# A nanobody meets a KTSC domain

Our target is a KTSC domain-containing protein from Aggregatilinea: MNRVTVTSDTFRSIGHDPEECLMEVELRDGRIMLYNDVPIAVYEDFMRSAEKNAMTAYFNDYILDKYASSQVKPNDSAPA

Our starting nanobody, numbered sequentially along its chain, is: QVQLVESGGGLVQAGGSLRLSCAASGFTFEVLYVRWYRQAPGKEREWVAAISDKYGNTYYADSVKGRFTISRDNAKNTVYLQMNSLKPEDTAVYYCNVLTRPSPTEYYEYWGQGTQVTVSA

Structure prediction before any mutation:
């Protein structure tokens, strides 16, 4: 999965894996979120919205409630 | 237990090379990516490179593309970062990171302790 730094009040960096259809979202508050089943077309549209300073609006309209998400847990003792 | 052990850091002159190793053990769940990050003094930790476990695809930050190569030795369960044409701005602590998926909706990341790389002018 790549990682691209973005200019946004909400997001620090975005990555996408087209084989797994995973999108990794780093928030400026330090949280890392993974969104499942995200097609590359949605990722590309999301990244294009950065050029218009519209990433938060795009995310809220097209991503937030459409794809299952999980927070990536930092772990010093994860299950084997 | 899960363990990540980095090695191969050191002091090198500009233009030189180093190879970092990340030896992983104790993972019984699906590993998605092995990644390298770095953190220079006074800066935020930044992503450097990644290799996908299933497909072996490699990814690089623009600042290192063409100079660094990430690779995997499946027999040793070890990931390498070959760093060529090193520059003083490559000076940082380098961290190994592993992203796992124990279930379809659970993701965990693990960090190594880091290895210092210092590139002198």

None of these binders has been made or tested, so every structure and outcome is a computed prediction.

## The binding loops and the target's strands

Let's begin in CDR3, with T105S and Y107W. In the starting design, our first reference, the T105 backbone hydrogen-bonds to target S70. Y107 lies against target L34, S70 and V72, hydrogen-bonds to N36, and pairs backbones with K73. This mutant is predicted to be far less able to bind. No reliable pose emerges. Perhaps tryptophan is too bulky for the tyrosine's place, though we can't separate the changes.

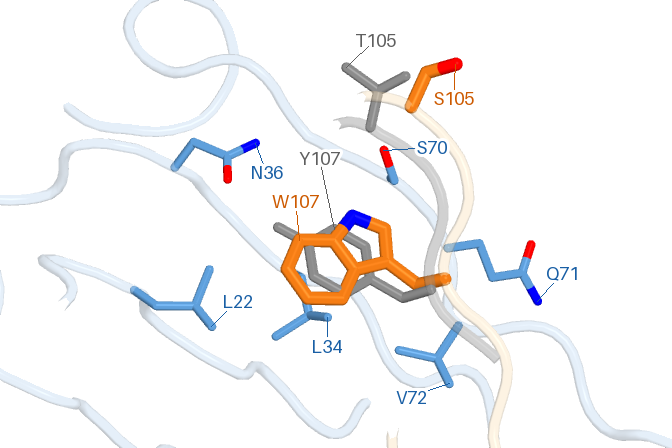
Y107W and T105S, with old side chains in gray and new ones in orange, near target L34, N36, S70 and V72 in blue. The close-ups each come from a single predicted structure, whose polar contacts are dashed; the description keeps to bonds found in a majority of the models.

Now take Y33R, Y59R and P104R. Binder Y33 rests on target M1 and D17, hydrogen-bonding to the latter; Y59 covers target M1 and N2; P104 grazes target N36. The predicted effect on binding: strongly unfavorable. The binder can't be placed with confidence. Flexible, charged arginines may be poor substitutes for flat rings against the target's N-terminus.

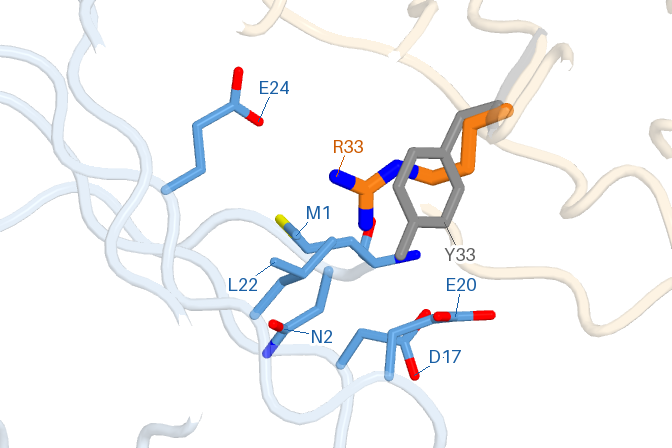
Y33R, laid onto the reference pose, near target M1, D17, E20 and E24.

Next come N57G and L99G. Binder N57 only brushes target E19, while L99 sits against target L34 and V72. Here's the takeaway: predicted binding deteriorates sharply. There is no dependable pose, but glycine removes side chains and loosens the backbone, so lost hydrophobic packing is a reasonable suspect.

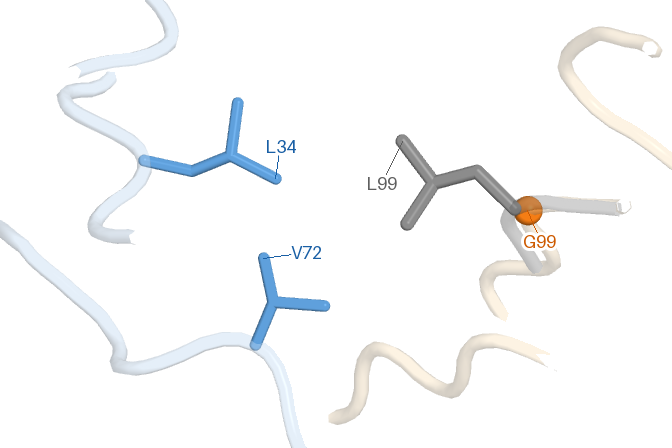
L99G, laid onto the reference pose, beside target L34 and V72.

What about Y59M, P104S and E109D? Y59 meets target M1 and N2, and P104 skims target N36. Binder E109 leans on target V72 and pairs backbones with K73 and N75. For this mutant, the modelled interface binds far worse. Its arrangement is uncertain. Aspartate tends to disfavor extended strands and might disturb that pairing, while losing proline could slacken the loop.

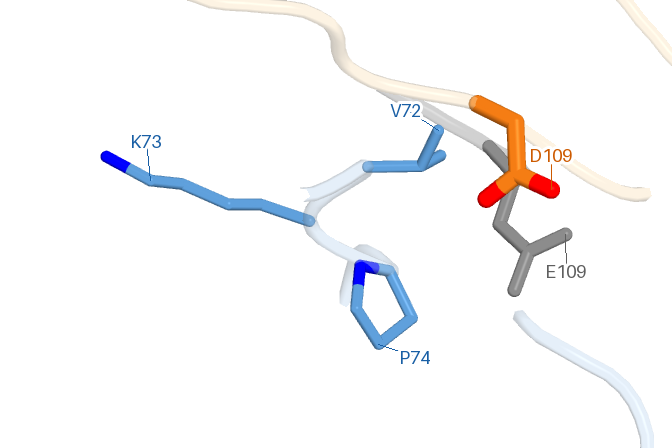
E109D beside target V72, K73 and P74.

## The acidic loop and the target's tail

Consider F29M with K54R. In CDR1, F29 touches P79 and A80 at the target's tail; in CDR2, K54 hardly reaches target E20. This mutant is expected to be better able to bind, and it becomes the reference. M29 finds no lasting contact, while R54 forms a salt bridge with target E20. Arginine's longer reach plausibly explains the gain, although neither change is tried alone.

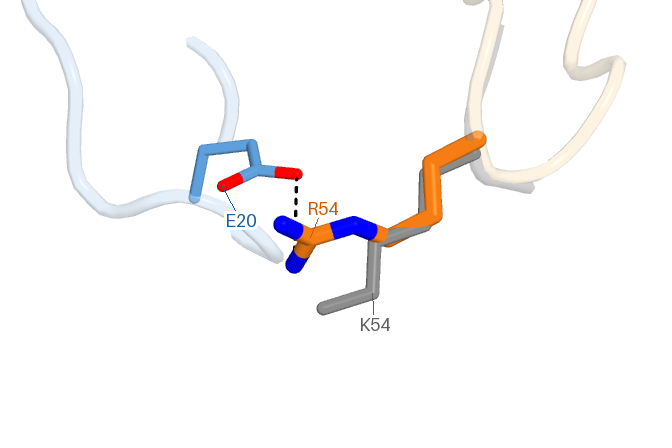
K54R beside target E20.

On that background we try Y33V and Y108W. Y33 holds target M1 and D17, and Y108 rests against target K73. The computed verdict on binding: strongly unfavorable. No convincing pose remains. Valine cannot supply the tyrosine's hydrogen bond, which may matter, and tryptophan may crowd the target's tail.

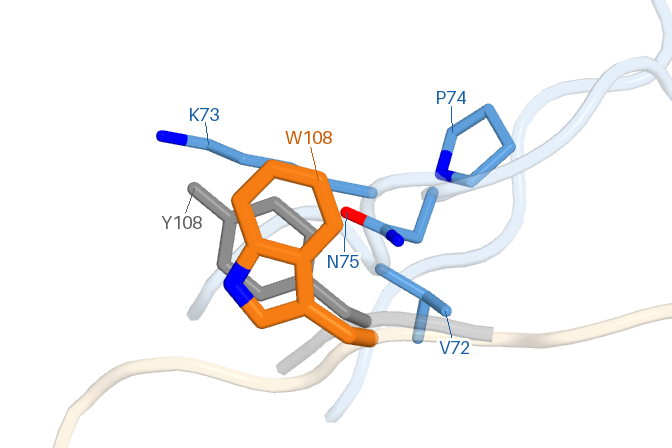
Y108W near target V72, K73, P74 and N75.

Y107W returns, now with Y110N. Y107 still spans target L34, N36 and V72, while Y110 touches and hydrogen-bonds to target N75. The takeaway is that predicted binding falls steeply. Again the placement is unresolved. Two similar outcomes cast suspicion on W107, which lacks tyrosine's hydroxyl, but each includes another change.

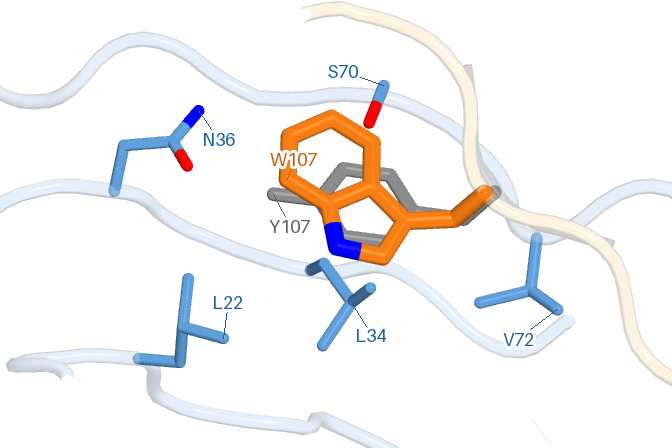
Y107W among target L22, L34, N36, S70 and V72.

Now M29D and N57T. Binder M29 has no stable partner, and in this reference N57 hydrogen-bonds to target E19. The interface is predicted to bind better, so both changes go forward. D29 remains unengaged and T57 keeps the bond. Elsewhere, binder Y55 gains contact with target E20, while binder E109 leaves target V72 and lies near the like-charged E24 of the target. These contacts don't clearly explain the improvement.

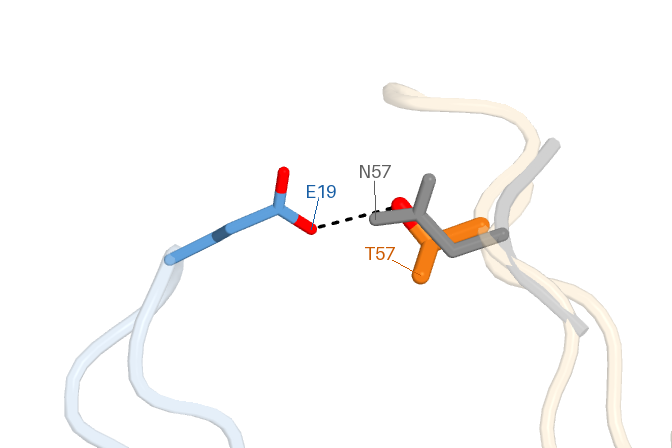
N57T beside target E19.

## CDR3 and its neighbors

Our next mutant combines Y55F, P102A and E109S. Y55 lies over target E19 and E20, P102 has no regular contact, and E109 pairs with the target backbone at K73 and N75. The binder is predicted to be about as able to bind as before, and the reference stays. F55 and S109 preserve those contacts, suggesting that neither the hydroxyl nor the glutamate is essential. The repulsion with target E24 disappears and the P104 backbone bonds to target N36, but hydrogen bonds from binder Y37 to target R3 and binder T105 to target S70 are lost. The effects may cancel.

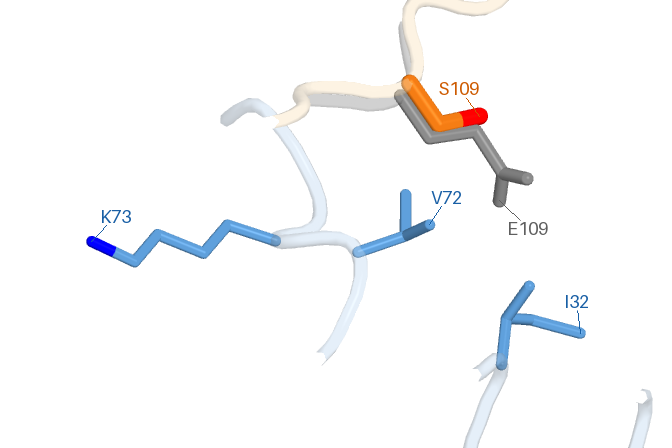
E109S near target I32, V72 and K73.

Suppose we change neighboring tyrosines, with Y107T and Y108I. The first covers the target's L34 and V72 patch, and the second meets target K73. The forecast for binding: strongly unfavorable. The binder adopts another pose, where T107 hydrogen-bonds to target S70 and I108 has no persistent contact. These smaller, branched side chains probably cannot reproduce the rings' packing.

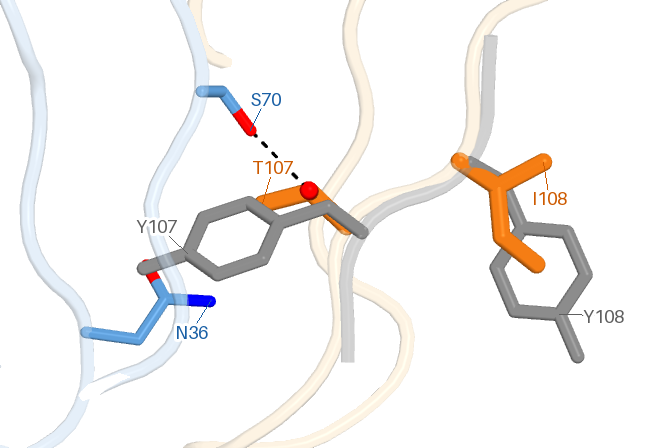
Y107T and Y108I near target N36 and S70, with the old binder laid onto the new pose.

Then we have R101H and Y110T. R101 makes a salt bridge with target E20, and Y110 rests on target N75. Our takeaway: predicted binding holds roughly steady, and we keep the reference. H101 loses the bridge, while T110 hydrogen-bonds to target N75. Binder Y108 and E109 pick up packing on target N75 and V72, respectively, while binder Y95 and L99 lose theirs on target P79 and L34. The bridge may be dispensable because binder R54 also engages E20.

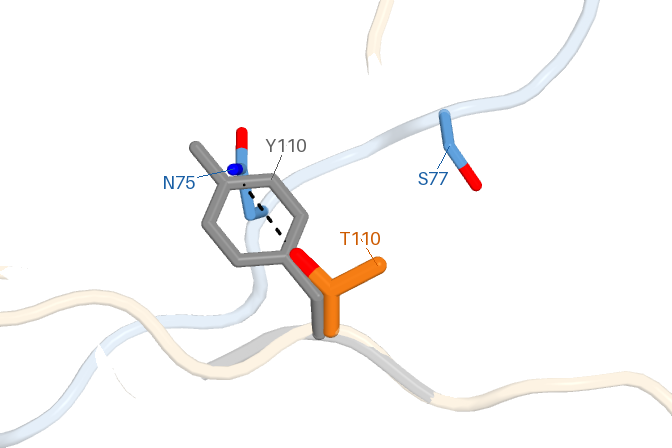
Y110T beside target N75 and S77.

Y33I, R54W and Y107D involve all three binding loops. Y33 contacts target M1 and D17, R54 bridges to target E20, and Y107 covers target L34 and V72. Here the computed interface binds far worse. We get no trustworthy pose. Removing a ring, giving up a salt bridge and putting charge on a hydrophobic patch could each contribute.

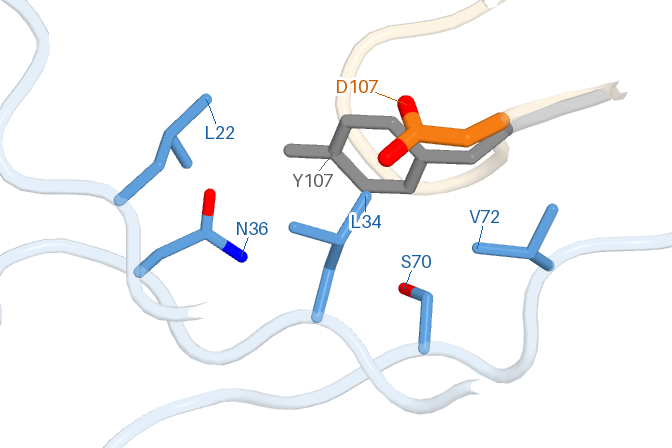
Y107D, laid onto the reference pose, near target L34, N36, S70 and V72.

## Around the target's glutamates

Let's look at T57D, E106D and E109Y. T57 hydrogen-bonds to target E19, E106 lightly touches target S70 and K73, and E109 pairs with the target's tail near E24. This mutant is expected to be much less able to bind. Its position is undetermined. D57 might repel target E19, and tyrosine might be too large at binder position 109.

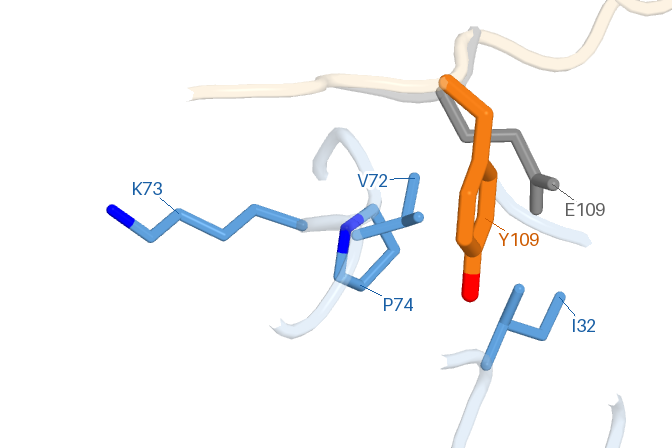
E109Y near target I32, V72, K73 and P74.

A related mutant repeats T57D and E109Y, this time with R54K. Besides the contacts with target E19 and the tail, it alters the residue bridging to target E20. The predicted effect on binding: again strongly unfavorable. No clear pose appears. E106D is evidently unnecessary for such a loss, which points toward the shared pair without distinguishing between them.

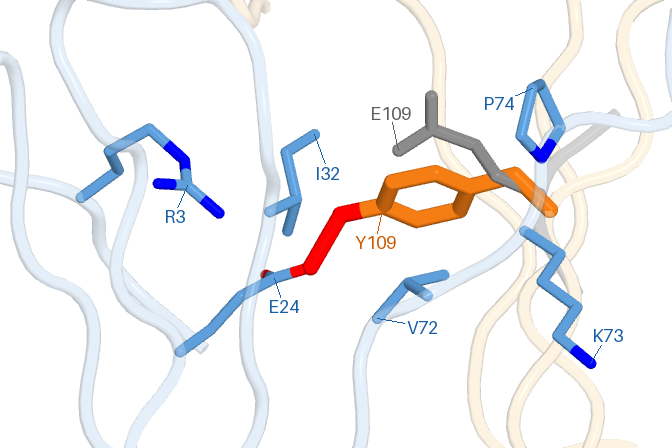
E109Y with target R3, E24, I32, V72 and K73.

Next are Y33I, T57I and P104L. Y33 and T57 hydrogen-bond to target D17 and E19, respectively, and P104 just reaches target N36. The takeaway here is that modelled binding deteriorates greatly. Without a settled pose we can only infer why, but isoleucine side chains offer those carboxylates no hydrogen bond.

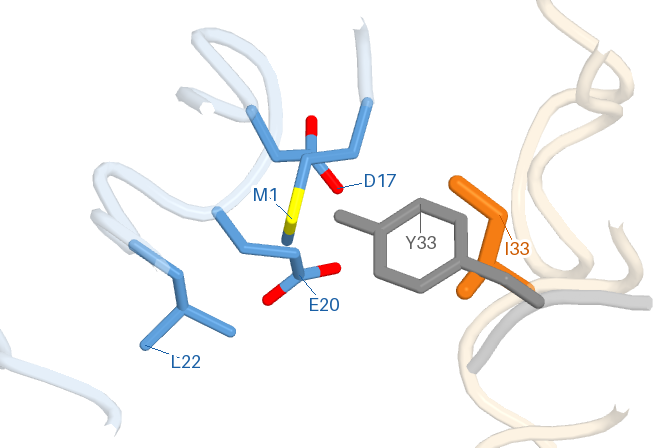
Y33I near target M1, D17, E20 and L22.

## The N-terminus and the hydrophobic patch

What happens with Y59I and Y107K? Y59 sits on target M1 and N2, and Y107 engages target L34, N36, S70, V72 and K73. The interface is predicted to bind about the same, and the reference stands. The pose, however, is different: I59 now touches target K73, and K107 has no consistent partner. So this says little about whether lysine suits the original site.

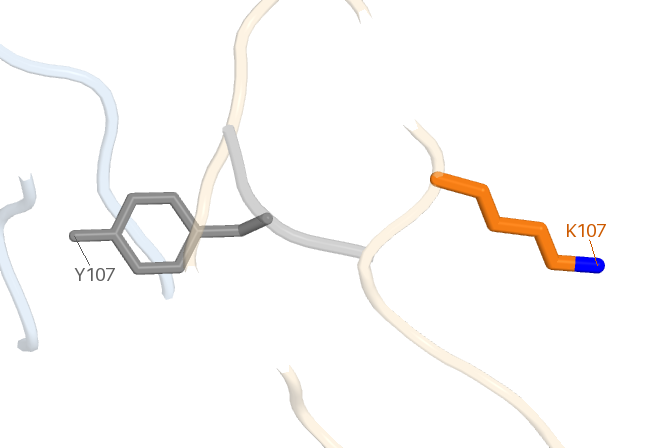
Y107K, with the old binder laid onto the new pose and no target residue close enough to draw.

Now take V34T, T105L and E109S. Binder V34 makes no sustained contact, T105 bonds through its backbone to target S70, and E109 pairs with target K73 and N75 while lying near E24. This mutant is predicted to be better able to bind, and becomes our reference. L105 keeps the backbone bond and adds packing against target N36 and A68. S109 keeps the pairing without the repulsion, and T34 stays unengaged. Binder Y37 loses its bond to target R3, and Y107 its packing on target S70. Since E109S earlier appeared in a neutral mutant, leucine's added packing is an attractive explanation, though it isn't isolated.

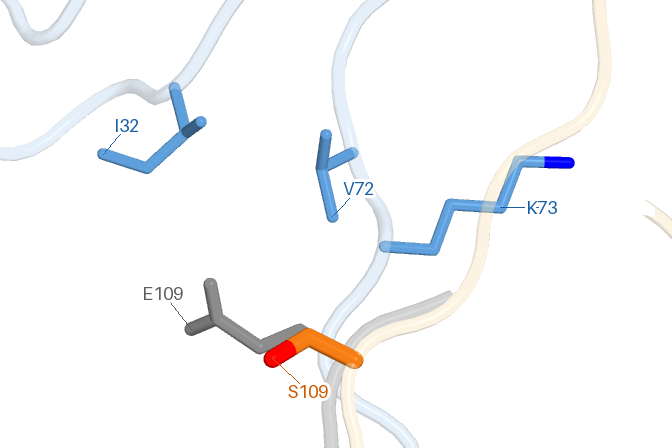
E109S beside target I32, V72 and K73.

From there we try L32Y, Y33H and L99V. Binder L32 grazes target E20 and L22, Y33 holds target M1 and D17, and L99 meets target L34 and V72. The computed effect on binding: strongly unfavorable. The complex has no well-defined pose. Histidine and valine may fall short of their partners, or the added tyrosine may crowd the interface.

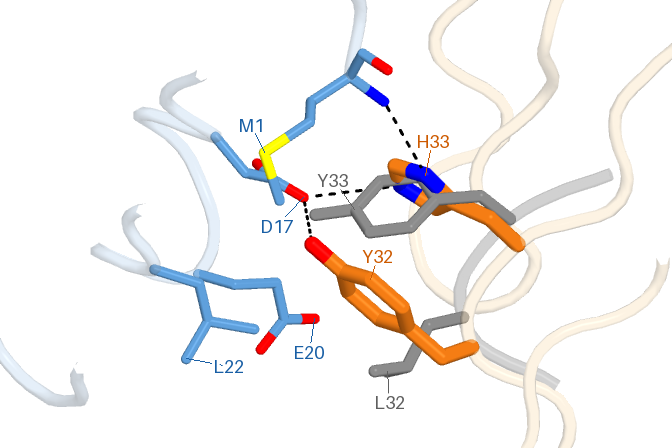
Y33H and L32Y near target M1, D17, E20 and L22.

Consider L99T, R101M and S109G. L99 lies on target L34 and V72, R101 bridges to target E20, and S109 pairs with target K73 and N75. Here's the takeaway: expected binding drops severely. No credible pose is found. Losing the R101 bridge was tolerated before, so suspicion falls more on the small, polar T99 and the flexible G109.

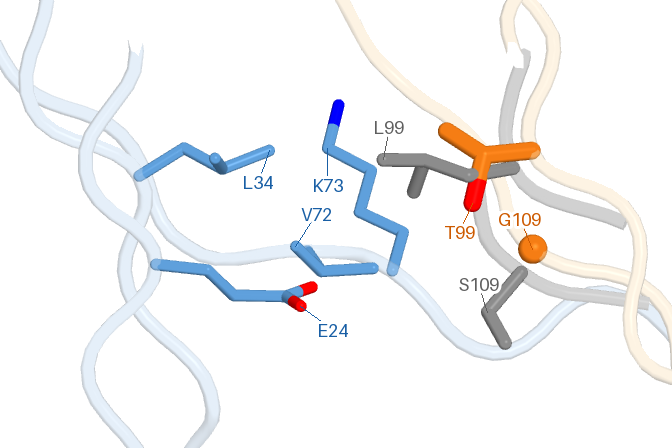
S109G and L99T, laid onto the reference pose, near target E24, L34, V72 and K73.

## The whole interface

Our best design carries F29D, V34T, K54R, N57T, T105L and E109S. It is predicted to bind far better than the start, with a confidently modelled interface.

Its sequence is: QVQLVESGGGLVQAGGSLRLSCAASGFTDEVLYTRWYRQAPGKEREWVAAISDRYGTTYYADSVKGRFTISRDNAKNTVYLQMNSLKPEDTAVYYCNVLTRPSPLEYYSYWGQGTQVTVSA

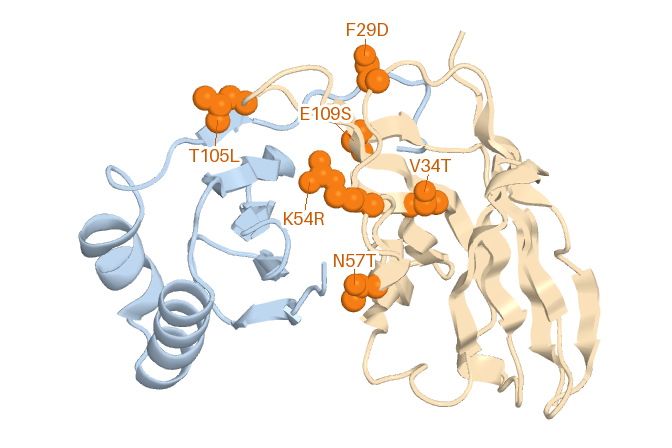
The final complex, with the target in pale blue, the binder in pale orange and side chains that differ from the start as orange spheres.

So what does this target want? Remembering that every mutant combines changes, the predictions favor a CDR3 that covers target L34 and V72 with leucine at 99 and tyrosine at 107, whose hydroxyl also suits target N36. Leucine at binder 105 extends the packing to target A68. The backbone at binder 107 and 109 pairs with the target's tail, and a small, neutral serine at 109 preserves that without repelling target E24.

Across the rest of the interface, they favor tyrosine at 33 against target M1 and D17. For target E19 and E20, they favor arginine at 54, an aromatic ring at 55 and a neutral hydrogen-bonding residue such as threonine at 57. Binder W47 and Y59 cover the target's N-terminus, while binder R35 and E44 bridge to target E24 and R12; of these, only Y59 is ever varied. Binder positions 101 and 110 appear more forgiving.

The predictions argue against replacing Y33, shrinking L99 or, in this pose, exchanging Y107. They also counsel caution about removing P104, putting aspartate at 57 beside the target's acidic loop, and placing aspartate, tyrosine or glycine at 109.